# Side chain by side chain: a minibinder for 6-carboxy-5,6,7,8-tetrahydropterin synthase

The target is 6-carboxy-5,6,7,8-tetrahydropterin synthase from Bacilli, represented by this sequence: MMYNDISEVQLPQQFKYGSQQDIVVRSYYQFTADNRIYFDAHHYRDLIDHEYRLTIDIQSPVNAYGLAIDFFDIDEIYYQYIHPKLDGQLINNTLILMNTTAENIANWLWEQFKHHLPSGHHICRLELAETAQHSVILDSRLNYKRV

The starting design is a minibinder of 71 residues: GFRRLSGKNPALEFFVKLALRRLGYYAAEPELTVFADGNLYRVEIKTPEARLLGFFEKDENIYRVLSIEKV

Here is the predicted structure of the unmutated complex.
């Protein structure tokens, strides 16, 4: 009877399967924040201890060993540079250059990933869910080609 | 004194994984038991490769490793 022994695995005959097509990797995050959102100079809505869910897509080449960008490196961008500014914060005090609408937060998140990603790796889609039923989406293909 | 915490803490988990990687442990899903005393965190870490004890200091959702050792 044959059984599995991972310690006996040999080097592959080749490290890649298929051609040099880029791949999209997807990561999910969430944060909870307090947020005052202005509709105009006199009217606003307060969100308290409010959960946001973030989904991001990064287009990445696949290297000679068959690896795209390491998910850990994406997590490092989020947990080092993004999460501390958002989670448990009153985000009006940490994102001070904007009215903190879902649309503006999404654009800020896009720019953070764009800034921190290594050369050759590109954020291509971002979804920020304000509730289970409502989200905003940035997609580089939509912005340049149709709208 | 240190009090046991319950619940998920993805930020702490990330910083634990970062510290583990620097020591050569590439655990994808470490099992953590977490105790806190103010901003000090004692983390009992279980991976397929090892059992470790780590101490971390929290500053605004960044958890900086103070020490980590195999037990």
């Amino acid at each position: 009877m044959m059984y599995n022994d991972i310690s006996e695995v040999q080097l592959p005959q080749q490290f890649k399967y298929g051609s040099q097509q880029d791949i999209v990797v997807r990561s999910y995050y969430q944060f909870t924040a307090d947020n005052r959102i202005y509709f105009d100079a006199h009217h606003y809505r307060d969100l308290i201890d409010h959960e946001y869910r973030l989904t991001i897509d990064i287009q990445s080449p696949v290297n000679a060993y068959g690896l795209a960008i390491d998910f850990f490196d994406i997590d490092e961008i989020y947990y080092q540079y993004i999460h501390p500014k958002l989670d448990g914060q009153l985000i009006n005090n940490t994102l001070i250059l904007m009215n903190t609408t879902a649309e503006n937060i999404a654009n800020w998140l896009w720019e953070q990933f764009k800034h921190h990603l290594p050369s050759g790796h590109h954020i291509c889609r971002l979804e920020l869910a304000e509730t289970a039923q409502h989200s905003v989406i940035l997609d580089s293909r939509l912005n340049y080609k149709r709208v | 004194g240190f009090r046991r915490l319950s619940g998920k803490n993805p930020a702490l988990e990330f910083f634990v994984k970062l510290a583990l990687r620097r020591l050569g442990y590439y655990a994808a899903e470490p099992e953590l038991t977490v105790f806190a005393d103010g901003n000090l965190y004692r983390v009992e870490i279980k991976t397929p490769e090892a059992r470790l004890l780590g101490f971390f200091e929290k500053d605004e959702n960044i958890y900086r490793v103070l020490s980590i050792e195999k037990v």

The site on the target combines ring-bearing side chains, notably Phe72, Tyr79 and Pro84, with the acidic Asp70, Asp75, Glu76 and Asp87. The binder's first helix lays Pro10, Ala11, Phe14 and Phe15 against target Tyr79, while Phe14, Leu18 and Arg21 gather around target Phe72. Further along the binder, Asn61 and Ile62 rest on target Pro84.

Every structure and binding outcome here comes from computational prediction, not measurement. Each variant is compared with the parent sequence, meaning the best design up to that point.

## Leu18Lys

Would Leu18Lys make the binder better? Probably, yes, according to the prediction. In the binder's first helix, Leu18 offers target Phe72 only a nonpolar surface. Lysine keeps that contact, as its long hydrocarbon stem allows, and adds a salt bridge to target Glu76. The extra charge pair likely explains the gain, and Lys18 joins the parent sequence.

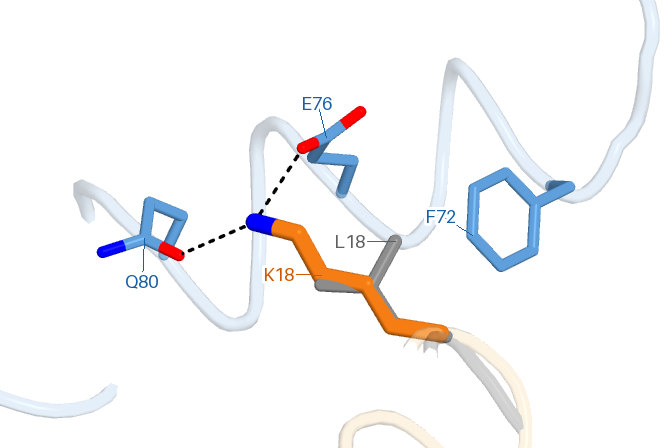
Leu18Lys beside target Phe72, Glu76 and Gln80, with the old side chain in gray, the new one in orange and target residues in blue. Here and below, any dashes link polar atoms that lie close in one sampled model; a bond that most other predictions lack is treated as absent in the text.

## Arg21Leu

Is binding enhanced in the Arg21Leu variant? No, it is predicted to diminish. Binder Arg21, one helical turn beyond Lys18, leans on target Phe72 and forms a salt bridge with target Asp70. Leucine preserves the ring contact but cannot pair with the acid, which suggests that packing alone is not enough here. Arg21 stays.

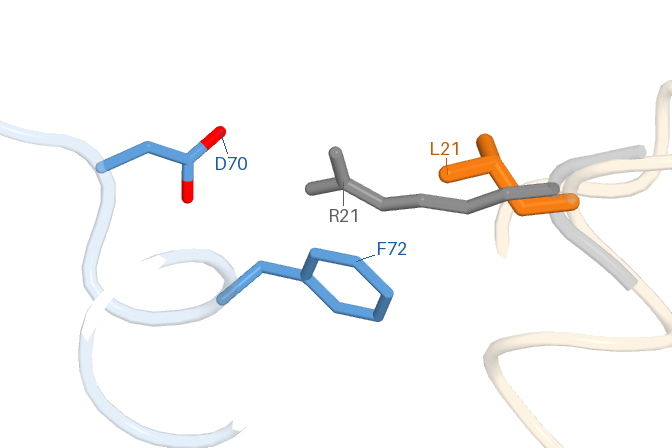
Arg21Leu with target Asp70 and Phe72.

## Lys17Glu and Glu60Phe

Do Lys17Glu and Glu60Phe together tend to improve or spoil binding? In the model, they tend to spoil it. Lys17, in the binder's first helix, only grazes target Phe72 and Asp75. Glutamate settles against the ring but brings its negative charge close to that of Asp75.

In a binder loop, Phe60 gives up the faint contact Glu60 has with target Pro84, and binder Ile62 also loses a contact with target Gln80. Charge repulsion is a plausible cause, though the two replacements cannot be judged separately. Neither is kept.

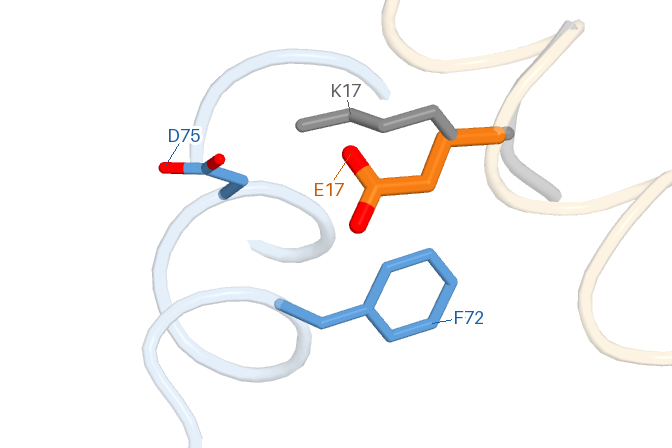
Lys17Glu with target Phe72 and Asp75.

## Lys18Phe and Glu60Phe

Does combining Lys18Phe with Glu60Phe compromise recognition of the target? Yes, predicted recognition suffers badly. The variant cannot be placed reliably on the target, so its contacts are unknown. Phenylalanine could not reproduce the salt bridge from binder Lys18 to target Glu76, but the loop replacement may share the blame. The parent sequence stands.

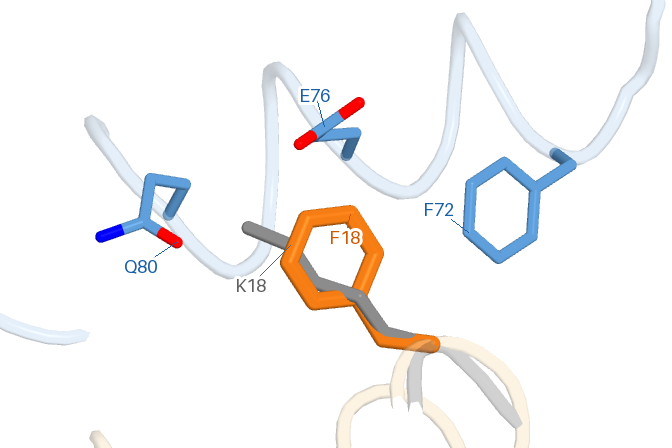
Lys18Phe, with the variant laid onto the parent's pose, beside target Phe72, Glu76 and Gln80.

## Ala28Leu and Asp59Arg

Would Ala28Leu plus Asp59Arg make a better binder? Probably, yes: the prediction improves. Binder position 28 lies in a loop and position 59 in the third strand, and neither holds a lasting contact with the target before or after, so contacts do not explain the gain. A more positive binder might suit this acidic site, but that is conjecture. Both replacements enter the parent sequence.

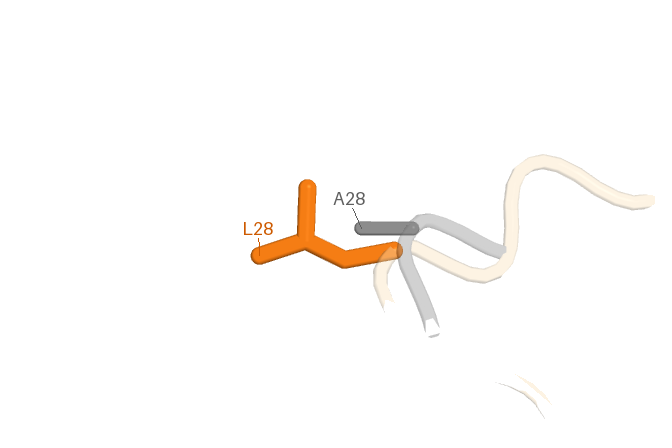
Ala28Leu, with no target residue close enough to draw.

## Phe15Tyr and Arg21Ser

Is binding enhanced by Phe15Tyr together with Arg21Ser? No, modelled binding is diminished. In the binder's first helix, Phe15 lies against target Tyr79, whereas tyrosine makes a hydrogen bond to that residue's backbone. The short Ser21 loses both of arginine's target partners, Asp70 and Phe72.

Elsewhere, binder Lys18 gains a hydrogen bond to target Gln80, but binder Pro10 and Ile62 come away from target Tyr79 and Pro84, respectively. The new hydrogen bonds apparently fail to offset these losses, and the pair is dropped.

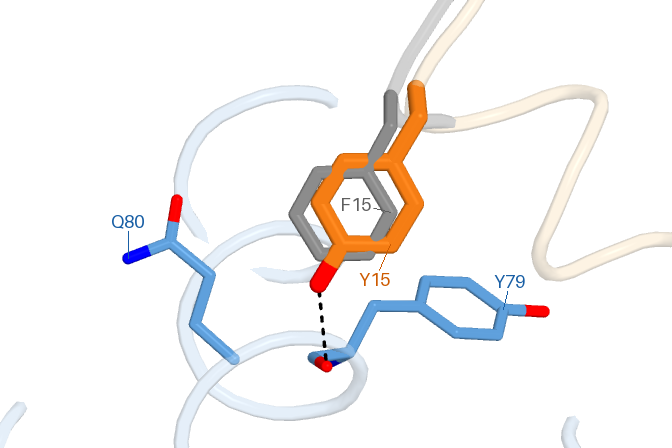
Phe15Tyr with target Tyr79 and Gln80.

## Leu53Phe and Glu60Asp

Do Leu53Phe and Glu60Asp help or hurt binding? They seem to do neither in the prediction. Position 53, in the binder's third strand, has no settled target contact with either side chain, and both acids at binder position 60 merely brush target Pro84. Binder Asn61 gains a hydrogen bond to the backbone of Pro84, without evident benefit. The parent sequence is unchanged.

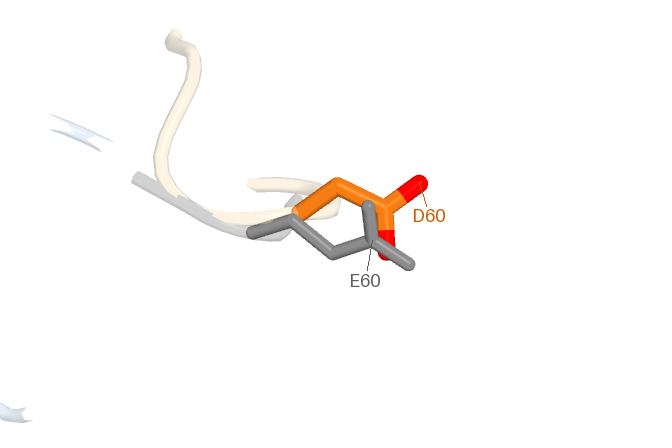
Glu60Asp, with no target residue near enough to show.

## Ala11Ser and Asn39Asp

Does pairing Ala11Ser with Asn39Asp compromise recognition? No, computed recognition is about the same. Serine is nearly as compact as alanine and sits against target Tyr79 in its place, while binder loop position 39 engages the target in neither form. The hydrogen bond from binder Asn61 to the target Pro84 backbone appears here too. Neither replacement is adopted.

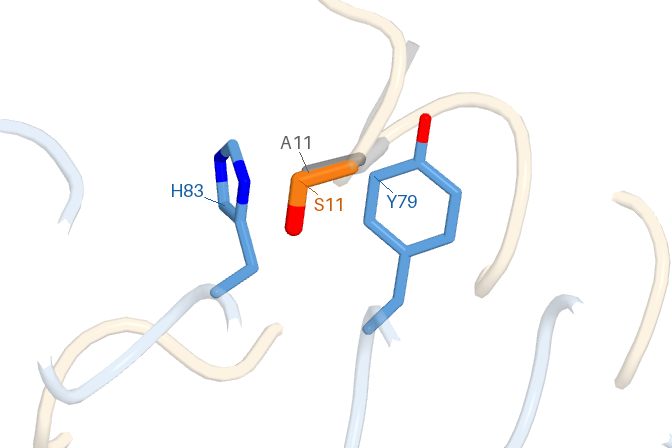
Ala11Ser with target Tyr79 and His83.

## Arg21Trp

Would Arg21Trp make the binder better? Probably not; it looks worse in the model. A large aromatic side chain might seem a natural partner for target Phe72, yet tryptophan finds no steady hold on the target, and the salt bridge to target Asp70 disappears. As with leucine and serine, the likely problem is the loss of arginine's long reach and positive tip. Arg21 remains.

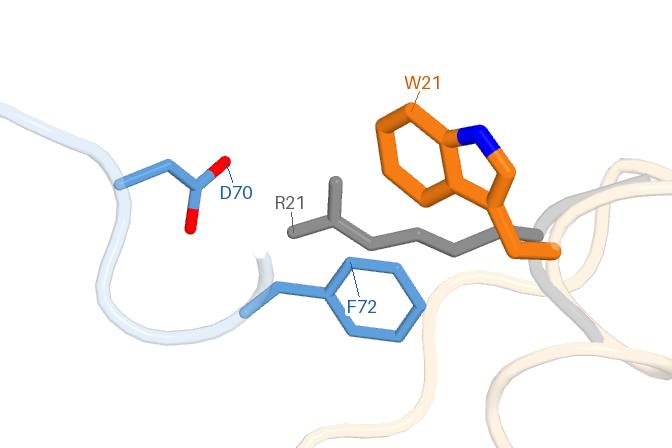
Arg21Trp with target Asp70 and Phe72.

## Ala11Ser

Is binding enhanced by Ala11Ser alone? No, it is predicted to be essentially unaltered. Either side chain nestles against target Tyr79 from the binder's first helix, and the added hydroxyl appears to bring neither a benefit nor a penalty. The parent sequence keeps alanine.

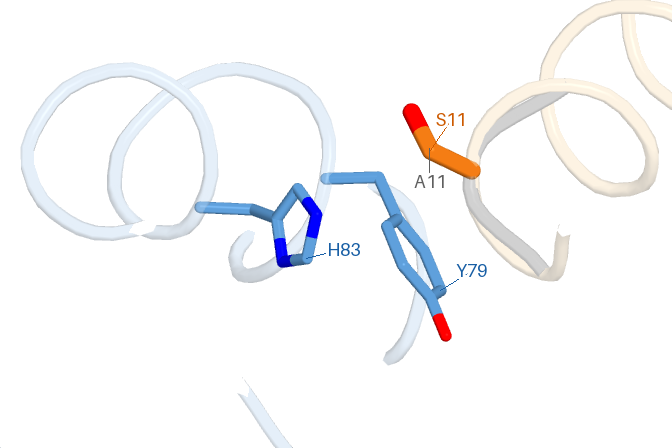
Ala11Ser beside Tyr79 and His83 of the target.

## Phe15Gln and Asn61Leu

Do Phe15Gln and Asn61Leu tend to improve or spoil binding? They are predicted to spoil it severely. Glutamine at binder position 15 loses the phenyl ring's packing against target Tyr79. In the binder loop, Leu61 still meets target Pro84 but lacks asparagine's hydrogen bond to the backbone of target Asp87. Disturbing two parts of the interface at once may explain the size of the drop. Both are discarded.

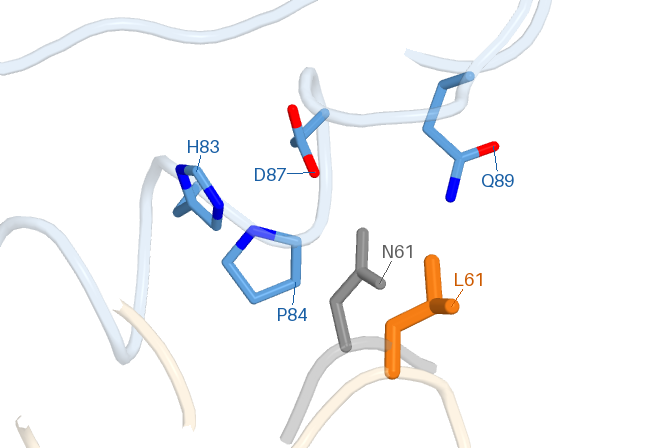
Asn61Leu with target His83, Pro84, Asp87 and Gln89.

## Asn61Phe

Does Asn61Phe compromise recognition of the target? Yes, recognition is expected to weaken. The ring spreads across target Pro84, Asp87 and Gly88, but the hydrogen bond to the Asp87 backbone is gone. Because this replacement stands alone, it gives firmer grounds to infer that a polar partner for the backbone matters more here than broader packing. The binder keeps Asn61.

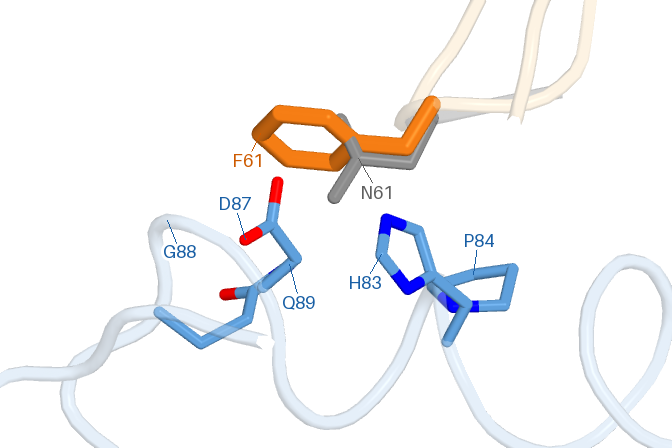
Asn61Phe with target His83, Pro84, Asp87, Gly88 and Gln89.

## Pro10Leu and Asn61Ile

Would Pro10Leu with Asn61Ile improve the binder? Probably not; the prediction looks far worse. No trustworthy arrangement of the complex emerges, so the new contacts cannot be read. Isoleucine has no side-chain amide to bond with the target Asp87 backbone, and leucine replaces a compact, rigid proline where the binder's first helix meets target Tyr79. Either could contribute, and neither is kept.

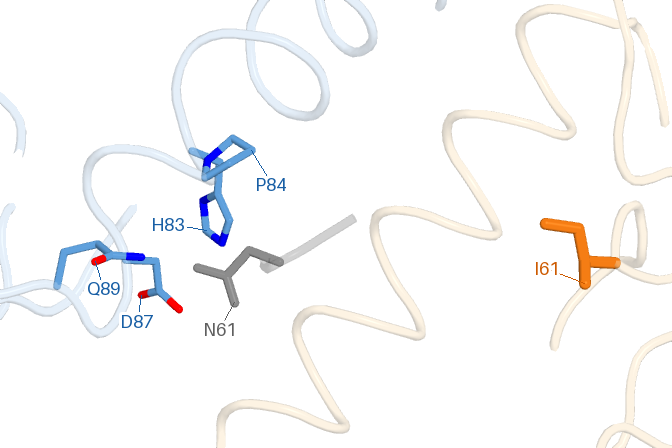
Asn61Ile, with the variant laid onto the parent's pose, near target His83, Pro84, Asp87 and Gln89.

## Glu60Asp

Is binding enhanced by Glu60Asp on its own? No, modelled binding hardly moves. This binder loop residue becomes one carbon shorter while keeping its charge and its glancing contact with target Pro84, so little seems to depend on its length. Glu60 stays.

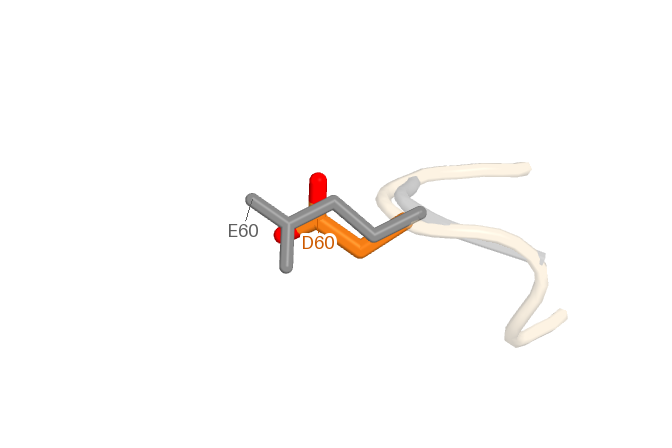
Glu60Asp in close-up, with no target residue within drawing distance.

## Pro10Asp and Ala11Val

Do Pro10Asp and Ala11Val tend to strengthen or weaken binding? The prediction is that they weaken it. In the binder's first helix, Val11 keeps the contact with target Tyr79 and extends to target His83, but Asp10 only skims the tyrosine on which proline rests. A charged group may be a poor substitute against that ring, although valine's branched shape could also be unwelcome in a helix. The parent sequence stands.

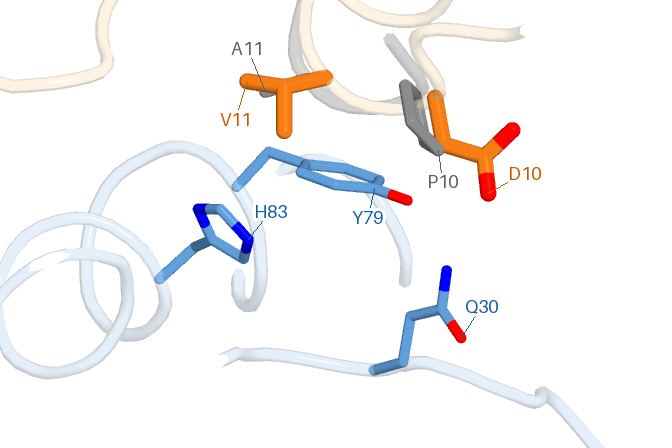
Ala11Val and Pro10Asp with target Gln30, Tyr79 and His83.

## Ala27Pro and Arg64His

Do Ala27Pro and Arg64His compromise recognition? No, predicted recognition improves. Neither binder loop position 27 nor position 64 in the fourth strand has a steady target contact, before or after. Binder Asn61 gains the hydrogen bond to the target Pro84 backbone, but that also appears in variants that fare no better, so the contacts leave the gain unexplained. Proline may stiffen its loop, though its effect is not isolated. Both replacements are carried forward.

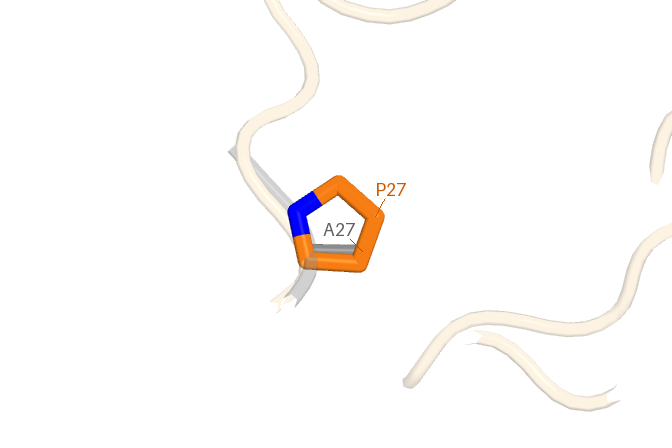
Ala27Pro, with no target residue close enough to appear.

## Ala11Ser in the updated parent sequence

Would Ala11Ser make the binder better with Pro27 and His64 in place? Probably not; the prediction looks unchanged. Serine again takes over alanine's contact with target Tyr79, consistent with a position that accepts either small side chain. Alanine is retained.

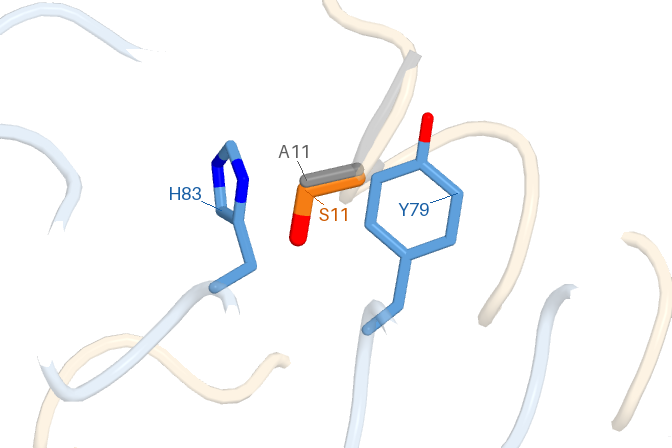
Ala11Ser next to target Tyr79 and His83.

## What this target wants from a binder

The best design carries Leu18Lys, Ala27Pro, Ala28Leu, Asp59Arg and Arg64His. It ranks far above the start in the predictions, and its interface is modelled with confidence.

Its sequence is: GFRRLSGKNPALEFFVKKALRRLGYYPLEPELTVFADGNLYRVEIKTPEARLLGFFEKRENIYHVLSIEKV

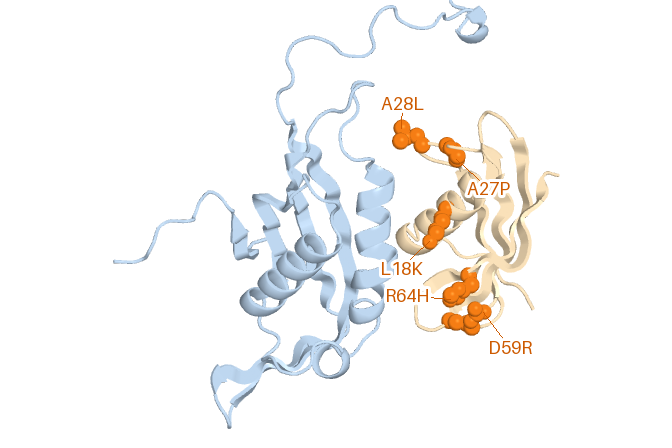
The whole final complex, with the target in pale blue, the binder in pale orange and side chains that differ from the start as orange spheres.

The predictions favor long, positive side chains at binder positions 18 and 21. Lys18 and Arg21 both lie against target Phe72 while pairing with target Glu76 and Asp70, respectively. Leucine at either position supplies only the packing and fares worse, as does tryptophan at 21.

Around target Tyr79, they favor a largely nonpolar binder face: Pro10, a small alanine or serine at 11, and the rings of Phe14 and Phe15. Near target Pro84, they favor binder Asn61, which hydrogen bonds to the backbone of target Pro84 and Asp87, with binder Ile62 packing alongside. Phe14 and Ile62 are never replaced, so their roles rest on modelled contacts alone.

The clearest thing to avoid is trading a salt bridge or backbone hydrogen bond for hydrophobic bulk. Paired replacements also argue, less firmly, against acids at binder positions 10 and 17, more polar side chains at 15 and phenylalanine at 60. Beyond the contact surface, the predictions favor the binder pairs Leu28 with Arg59 and Pro27 with His64, for reasons the contacts do not reveal.